# Mutating a nanobody against thioredoxin

The target is thioredoxin from Sutterellaceae: MSDIVHLNDSNYETETAQGVVVVDFWAPWCGPCRALAPHLEAAAQKFDGKLRIAKYNVDEANEYAAKLGIRSIPTLVVYENGQPIQQHVGSMGQSQLEDFLNQFV

The starting nanobody, numbered sequentially along its chain: QVQLQESGGGLVQAGGSLRLSCVASGRTFGLYARVWFRQAPGKERKFVAAISGDETFYAESVKGRFTISRDNAKNTVHLQMNSLKPEDTAVYYCHSQDGESTEVYWGKGTQVTVSS

Here is the predicted structure of the unmutated complex.
């Protein structure tokens, strides 16, 4: 399904364990994060069946942001079968995001 | 470069008030938000409140008691803290991020101690 999964510290490993999962580290006060959000919604539908998109609100959870050394938001981290294989720091436009995601499908 | 400097911390009895200030200096026009975090001894740093443009955000634990505001003329953000509780005791940090360069900035913190 194209629904974006909301991660916390209890479901993070389970939700990122299999396939290609792209995790958006974000916060509500982050303007660049909010600019990225509609592009992630569109990408979740466009890449349905190829990868999954999840979101991790750093105001509500901390363990995995700390483990990965996330210092600024938004940051996208790409998992392949439970392993972080790539990341992107900063927001992206829609076509830039799609180009980035196409690397993993 | 951006510097953030907090002030206004101190010791106060429960039920009291304090007003924190965070002055930003340097190349500040790219900053999109000013955010307050706090860290109690032995605990993780937690979000308190933020202001971005005209929009304000609050952690549930402080809603109705804390108010964040901005004085654009002085490049200063204030956190008015009313009805303080012992659990509000922490070092309060000012934080900001540049939207273009993605650089992050933290102040050195100001101690708030609420005694019962």
């Amino acid at each position: 399904m194209s629904d974006i999964v909301h991660l916390n510290d209890s479901n993070y490993e389970t939700e990122t364990a299999q396939g290609v999962v792209v995790v958006d580290f974000w916060a509500p006060w982050c303007g660049p994060c909010r600019a990225l959000a509609p592009h992630l919604e569109a990408a979740a539908q466009k890449f349905d069946g190829k990868l999954r998109i999840a979101k991790y609100n750093v105001d509500e959870a901390n363990e995995y942001a700390a483990k990965l050394g996330i210092r600024s938001i938004p940051t996208l981290v790409v998992y392949e079968n439970g392993q972080p294989i790539q990341q992107h720091v900063g927001s992206m436009g829609q076509s830039q995001l799609e180009d980035f995601l196409n690397q993993f499908v | 470069q951006v510097q953030l400097q907090e002030s206004g911390g101190g010791l106060v009895q429960a039920g009291g008030s304090l007003r924190l200030s965070c002055v930003a200096s340097g190349r500040t026009f790219g900053l999109y938000a000013r955010v307050w975090f706090r860290q109690a001894p032995g605990k993780e740093r937690k979000f308190v409140a933020a202001i971005s443009g005209d929009e304000t955000f609050y952690a549930e634990s402080v809603k109705g008691r804390f108010t964040i505001s901005r004085d654009n003329a002085k490049n200063t953000v204030h956190l008015q803290m009313n009805s303080l509780k012992p659990e509000d005791t922490a070092v309060y940090y000012c934080h900001s991020q540049d939207g273009e360069s993605t650089e992050v900035y933290w102040g050195k913190g100001t101690q708030v101690t609420v005694s019962s």

All structures and outcomes here are computed from models of the binding interface, and none is measured.

## E55P + F57G + T102N

In the starting nanobody, CDR2's E55 forms a salt bridge with target R34, F57 rests against target P28 and W29, and CDR3's T102 meets target V89. What happens with proline, glycine and asparagine in their places?

Prediction: The calculation strongly disfavors this candidate and finds no reliable bound arrangement. Losing both a charge pair and an aromatic ring may be responsible. The starting design remains the current lead.

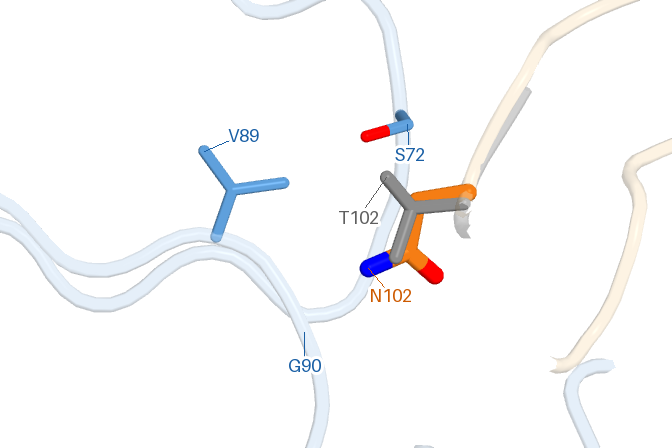
T102N overlaid on the lead's pose near target S72, V89 and G90, with the old side chain gray, the new one orange and target residues blue. Here and below, any dashes link polar atoms that lie close in one sampled model; the text goes by what most predictions agree on, which may be fewer bonds.

## Q97S

Q97 in CDR3 lies against target S72 and hydrogen-bonds to the backbone of target I73. Can a shorter polar residue do the same job?

Prediction: The serine candidate is predicted to bind far worse, and its placement is uncertain. Serine probably cannot reach the backbone group that glutamine's longer side chain engages.

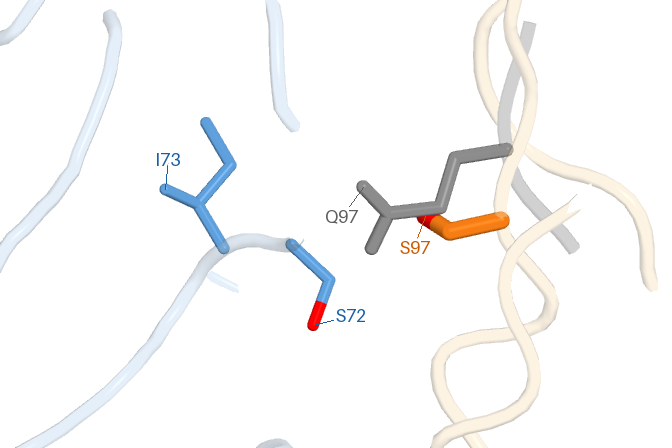
Q97S beside target S72 and I73.

## A33L + A50V + F57L

The nanobody's A33 grazes target W29, A50 sits against it, and F57 contacts both it and target P28. How do branched aliphatic side chains fare here?

Prediction: Modelled binding is much worse, with no dependable pose. Enlarging the alanines may crowd the tryptophan while leucine removes a flat packing surface, but these effects are not separated.

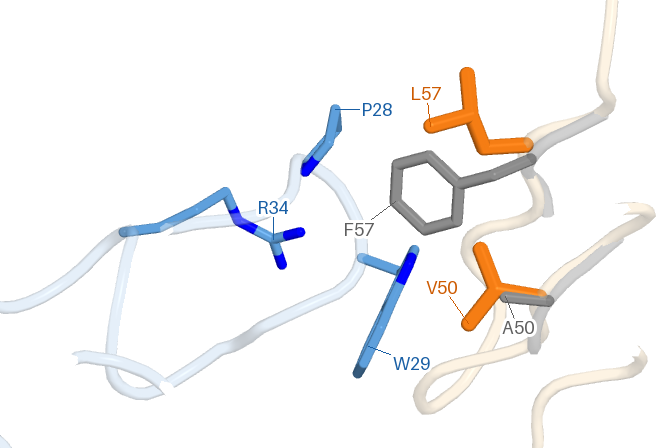
F57L and A50V overlaid on the lead's pose, with target P28, W29 and R34.

## Y32G + F57R + V104T

Y32 in CDR1 covers target W29, C30 and P32. The nanobody's F57 meets target P28 and W29, and its V104 meets target S72. What follows from substituting glycine, arginine and threonine?

Prediction: This combination is heavily disfavored and yields no trustworthy complex. Each mutation removes hydrophobic surface or adds polarity, which plausibly suits this largely nonpolar site poorly.

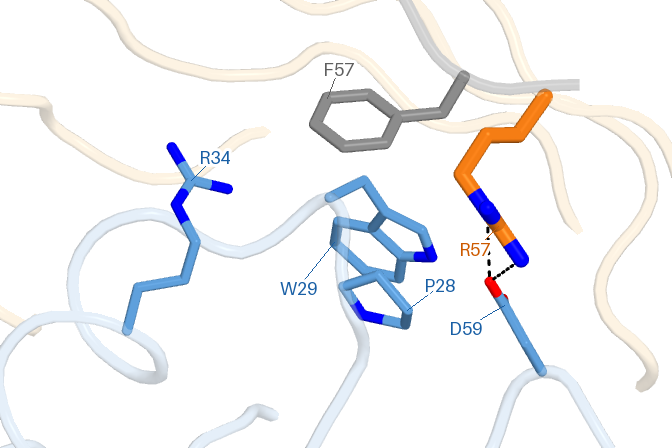
F57R with target P28, W29, R34 and D59.

## L31I + S52D + T102G

On the nanobody, L31 has no lasting target contact, S52 brushes target W29, and T102 leans on target V89. How does the lead respond to isoleucine, aspartate and glycine?

Prediction: It is predicted to bind far worse. D52 gains a salt bridge with target R34, but I31 still has no steady partner and G102 only skims target S72. Lost packing and a more flexible CDR3 may outweigh the new charge pair.

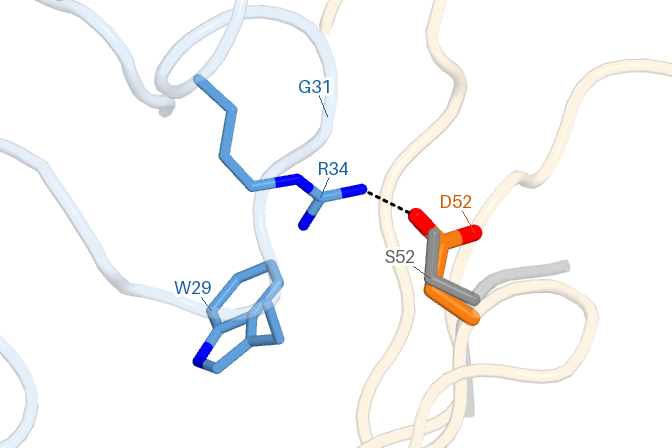
S52D with target W29, G31 and R34.

## Y32I + V35K + F57W

The nanobody's Y32, V35 and F57 all contact target W29, with Y32 also reaching target C30 and P32, and F57 target P28. Do isoleucine, lysine and tryptophan suit this cluster?

Prediction: The calculation strongly disfavors them and cannot place the nanobody reliably. Lysine may bury an unpaired charge, and tryptophan may be too large for position 57.

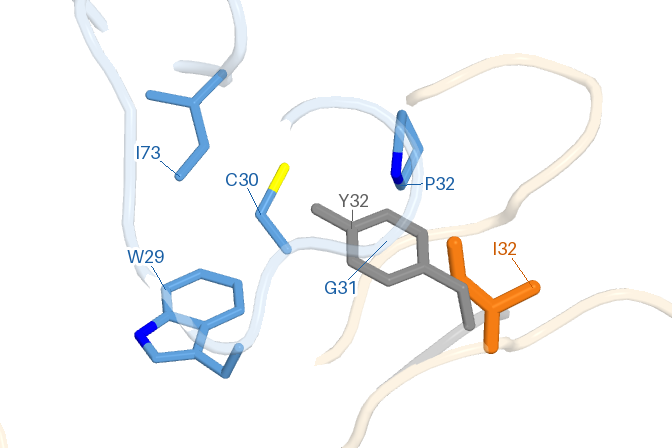
Y32I overlaid on the lead's pose, with target W29, C30, G31, P32 and I73.

## G99I

G99 in CDR3 makes only glancing contact with target P32. What does adding a hydrophobic side chain do?

Prediction: Much weaker binding is expected, even though I99 now packs against target P32. The contacts do not explain this result.

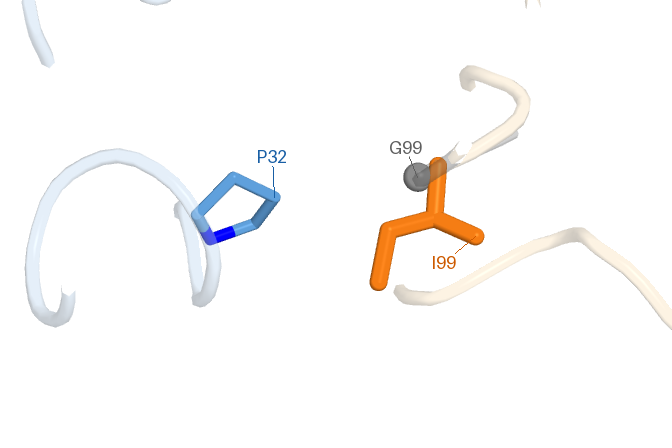
G99I beside target P32.

## Y32R + E55D + F57M

The nanobody's Y32 lies over target W29, C30 and P32, its E55 pairs with target R34, and its F57 touches target P28 and W29. Can arginine, aspartate and methionine stand in?

Prediction: This candidate is predicted to bind far worse, and no convincing pose emerges. Aspartate keeps the charge at shorter reach, but both aromatic rings are gone, possibly loosening the fit around target W29.

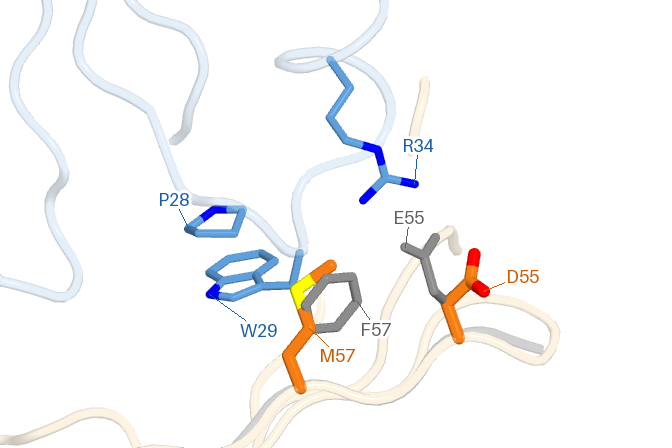
F57M and E55D overlaid on the lead's pose, with target P28, W29 and R34.

## Y32S + A33E + G99Y

In CDR1, Y32 contacts target W29, C30 and P32, while A33 just reaches W29. CDR3's G99 grazes target P32. What if they become serine, glutamate and tyrosine?

Prediction: Computed binding is about unchanged, so the current lead stays. S32 has no steady contact, E33 hydrogen-bonds to the backbone of target G31, and Y99 settles against target C30 and P32. The new contacts may offset those of the lost tyrosine.

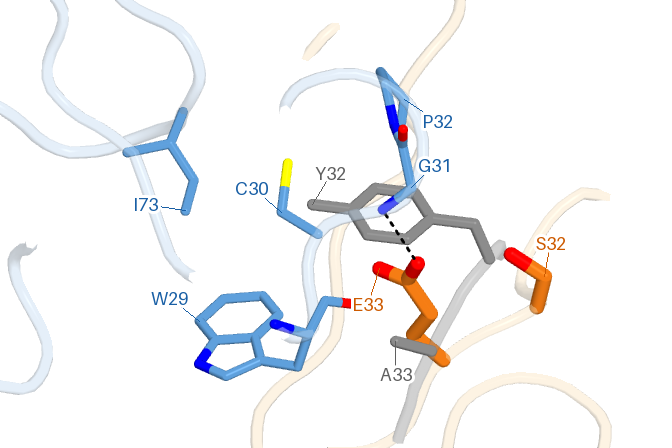
Y32S and A33E with target W29, C30, G31, P32 and I73.

## V104P

V104 in CDR3 rests on target S72. How does proline compare?

Prediction: Proline is predicted to bind worse, although it touches target R71 as well as S72. The contacts offer no explanation, but proline's constrained backbone and missing amide hydrogen might disturb the loop.

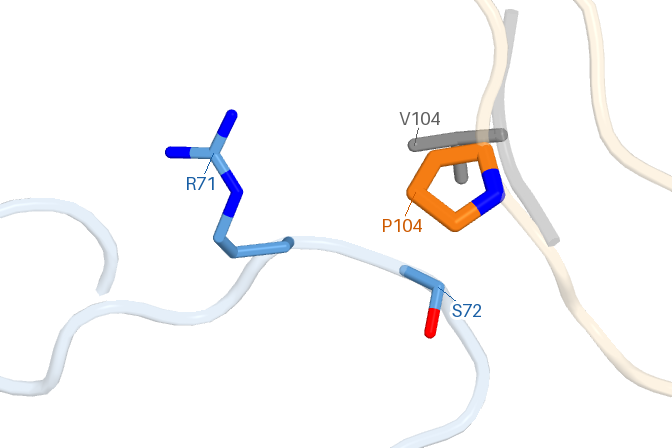
V104P with target R71 and S72.

## F57L

The ring of CDR2's F57 lies against target P28 and W29. Is leucine, also hydrophobic, an equivalent?

Prediction: This mutation alone is strongly disfavored, leaving the pose uncertain. Hydrophobicity seems insufficient, and phenylalanine's particular size and flat shape probably matter against the proline and tryptophan rings.

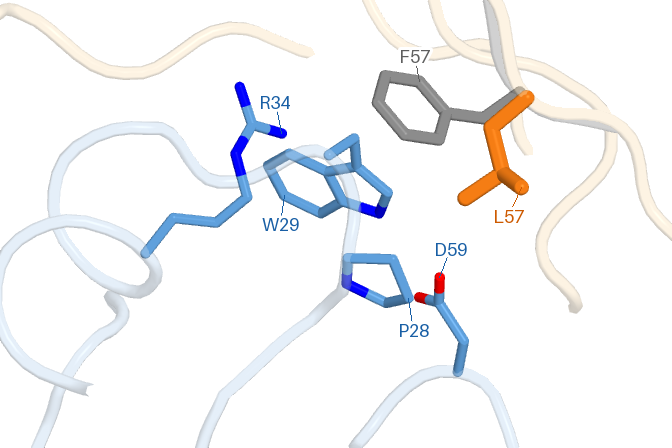
F57L overlaid on the lead's pose, with target P28, W29, R34 and D59.

## A50F + S52N + T102R

In CDR2, A50 packs against target W29 and S52 lightly touches it, while CDR3's T102 contacts target V89. What comes of enlarging all three?

Prediction: Predicted binding falls sharply, with no well-defined complex. Phenylalanine at 50 could take up room that target W29 needs, though the other mutations may contribute.

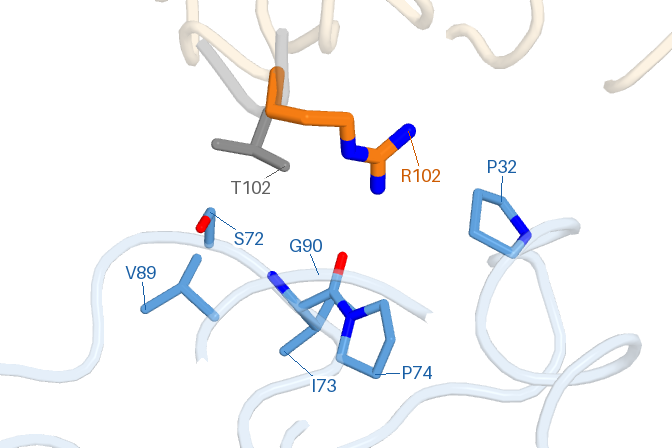
T102R overlaid on the lead's pose, with target P32, S72, I73, P74, V89 and G90.

## Y32E + F57L + G99E

The nanobody's Y32 covers target W29, C30 and P32, its F57 meets target P28 and W29, and its G99 brushes target P32. How do two glutamates and a leucine perform?

Prediction: They are heavily disfavored, and the model settles on no reliable placement. F57L is damaging by itself and could account for this, so little can be concluded about the glutamates.

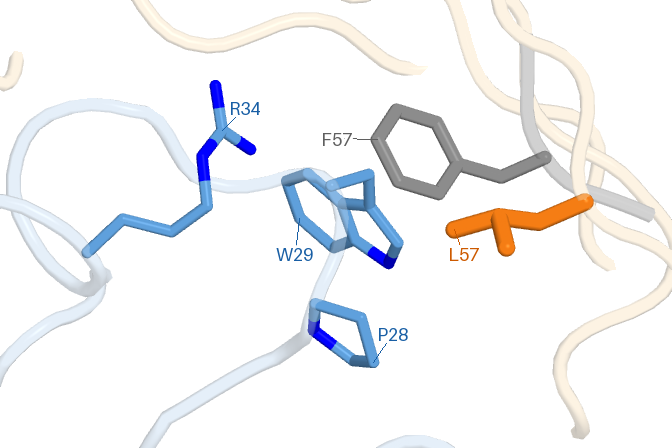
F57L with target P28, W29 and R34.

## A33F

A33 in CDR1 sits at the edge of contact with target W29. What happens when it carries an aromatic ring?

Prediction: The candidate is expected to bind far worse and lacks a credible pose. A bulky, rigid ring probably does not fit here, whereas the more flexible glutamate is accommodated alongside Y32S and G99Y.

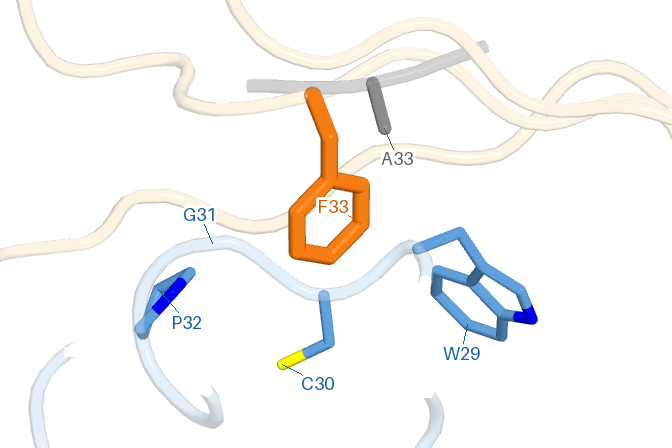
A33F with target W29, C30, G31 and P32.

## A33G + S52D + F57G

The nanobody's A33 and S52 both skim target W29, and its F57 presses on target P28 and W29. What is the effect of two glycines and an aspartate?

Prediction: The calculation disfavors this set by a wide margin and leaves the binding geometry unresolved. Removing the F57 ring is a likely cause, and the glycines may also loosen their loops.

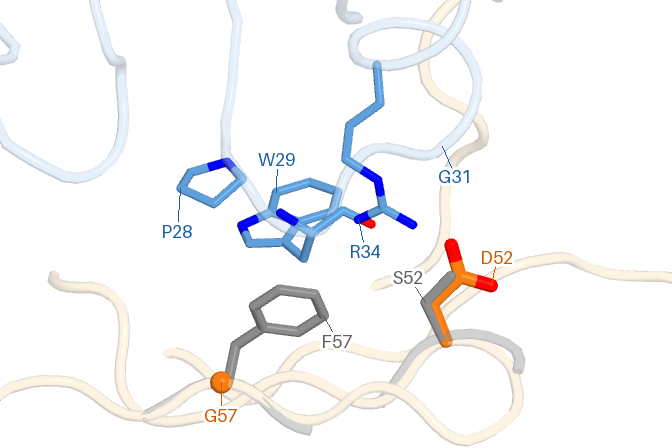
F57G and S52D overlaid on the lead's pose, with target P28, W29, G31 and R34.

## Y32W + F57R + V104I

In the current lead, Y32 contacts target W29, C30 and P32, F57 contacts target P28 and W29, and V104 contacts target S72. How do tryptophan, arginine and isoleucine compare?

Prediction: Far worse binding is predicted, with no dependable arrangement. Positions 32 and 104 keep their chemical character, so suspicion falls on the charged replacement for F57, although it is not tested alone.

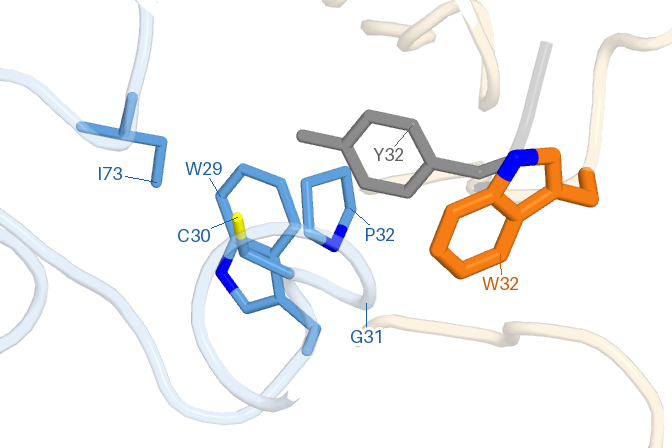
Y32W overlaid on the lead's pose, with target W29, C30, G31, P32 and I73.

## Y32S + S52D + T102Y

The nanobody's Y32 spans target W29, C30 and P32, its S52 grazes W29, and its T102 touches target V89. What do serine, aspartate and tyrosine do together?

Prediction: This candidate is predicted to bind better and becomes the current lead, carrying all three mutations forward. D52 forms a salt bridge with target R34. Y102 lies against target P32, V89 and G90 and hydrogen-bonds to the backbone of target S91. S32 has no steady contact, but the nanobody's A33 now packs against target W29.

Tyrosine offers both a broad ring and a polar tip, and shrinking residue 32 may make room for it near target P32. No mutation earns the credit alone, since Y32S and S52D also appear in candidates that bring no gain.

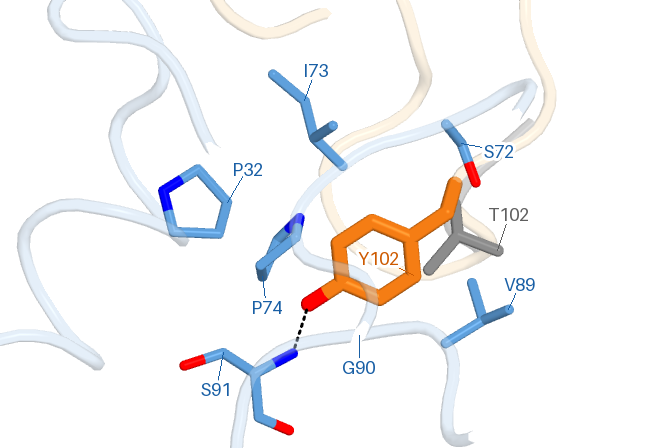
T102Y with target P32, S72, I73, P74, V89, G90 and S91.

## A33R + G99E + Y102T

In the new lead, A33 rests on target W29 and G99 brushes target P32, while Y102 engages target P32, V89, G90 and the S91 backbone. What if the first two become charged and 102 returns to threonine?

Prediction: The result is strongly disfavored, with no reliable pose, and the lead is kept. Threonine probably cannot span the tyrosine's contacts, and arginine may crowd target W29.

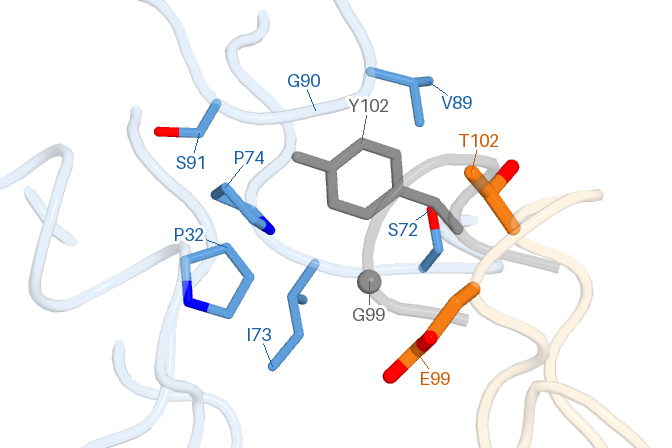
Y102T and G99E with target P32, S72, I73, P74, V89, G90 and S91.

## E55L

CDR2's E55 forms a salt bridge with target R34, as does the current lead's D52. What does replacing the glutamate with leucine do?

Prediction: The calculation favors this mutation, and the candidate becomes the current lead. L55 makes only slight contact with target R34, so the contacts alone do not explain the gain. With D52 already paired to that arginine, a second nearby acid may cost more in repulsion and lost hydration than it returns.

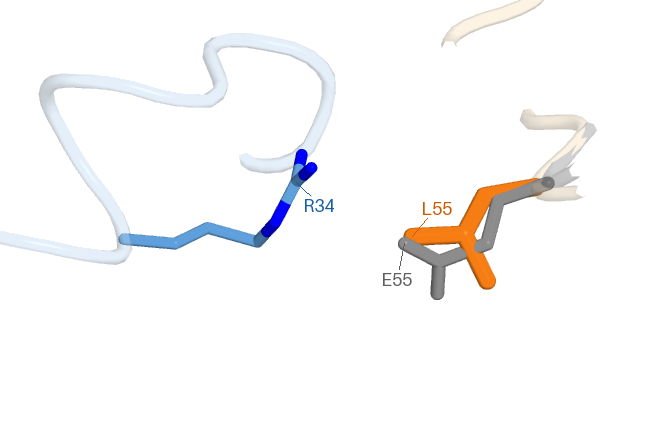
E55L beside target R34.

## Y32S + S52D + E55L + T102Y

The best design overall carries these four mutations, has a confidently modelled interface and is predicted to bind better than the start: QVQLQESGGGLVQAGGSLRLSCVASGRTFGLSARVWFRQAPGKERKFVAAIDGDLTFYAESVKGRFTISRDNAKNTVHLQMNSLKPEDTAVYYCHSQDGESYEVYWGKGTQVTVSS

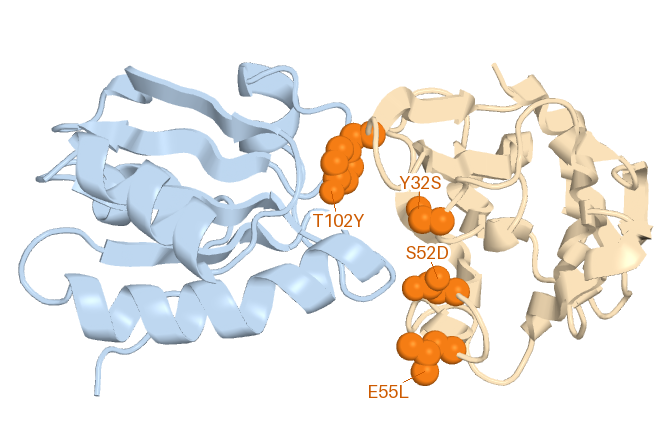
The final complex, with thioredoxin pale blue, the nanobody pale orange and the side chains of Y32S, S52D, E55L and T102Y as orange spheres.

## What this target wants from a binder

The predictions favor a snug, nonpolar cradle for target W29, formed by the nanobody's small A33 and A50, its V35, and the rings of F57 and framework F47, which also touches target D59. Phenylalanine is preferred at 57: every candidate replacing it is strongly disfavored, although only leucine is tested alone.

In CDR3, they favor glutamine at 97 to reach the backbone of target I73, and valine over proline at 104 against target S72. Tyrosine at 102, spanning target P32 and V89 to S91, is favored together with a small serine at 32 and an aspartate at 52 that pairs with target R34. Once that aspartate is present, uncharged leucine is preferred to glutamate at 55.

The calculations argue against shortening Q97 to serine, or placing phenylalanine at 33, isoleucine at 99 or proline at 104. The last two add contact yet are predicted to bind worse, so touching more of this target does not by itself improve a design.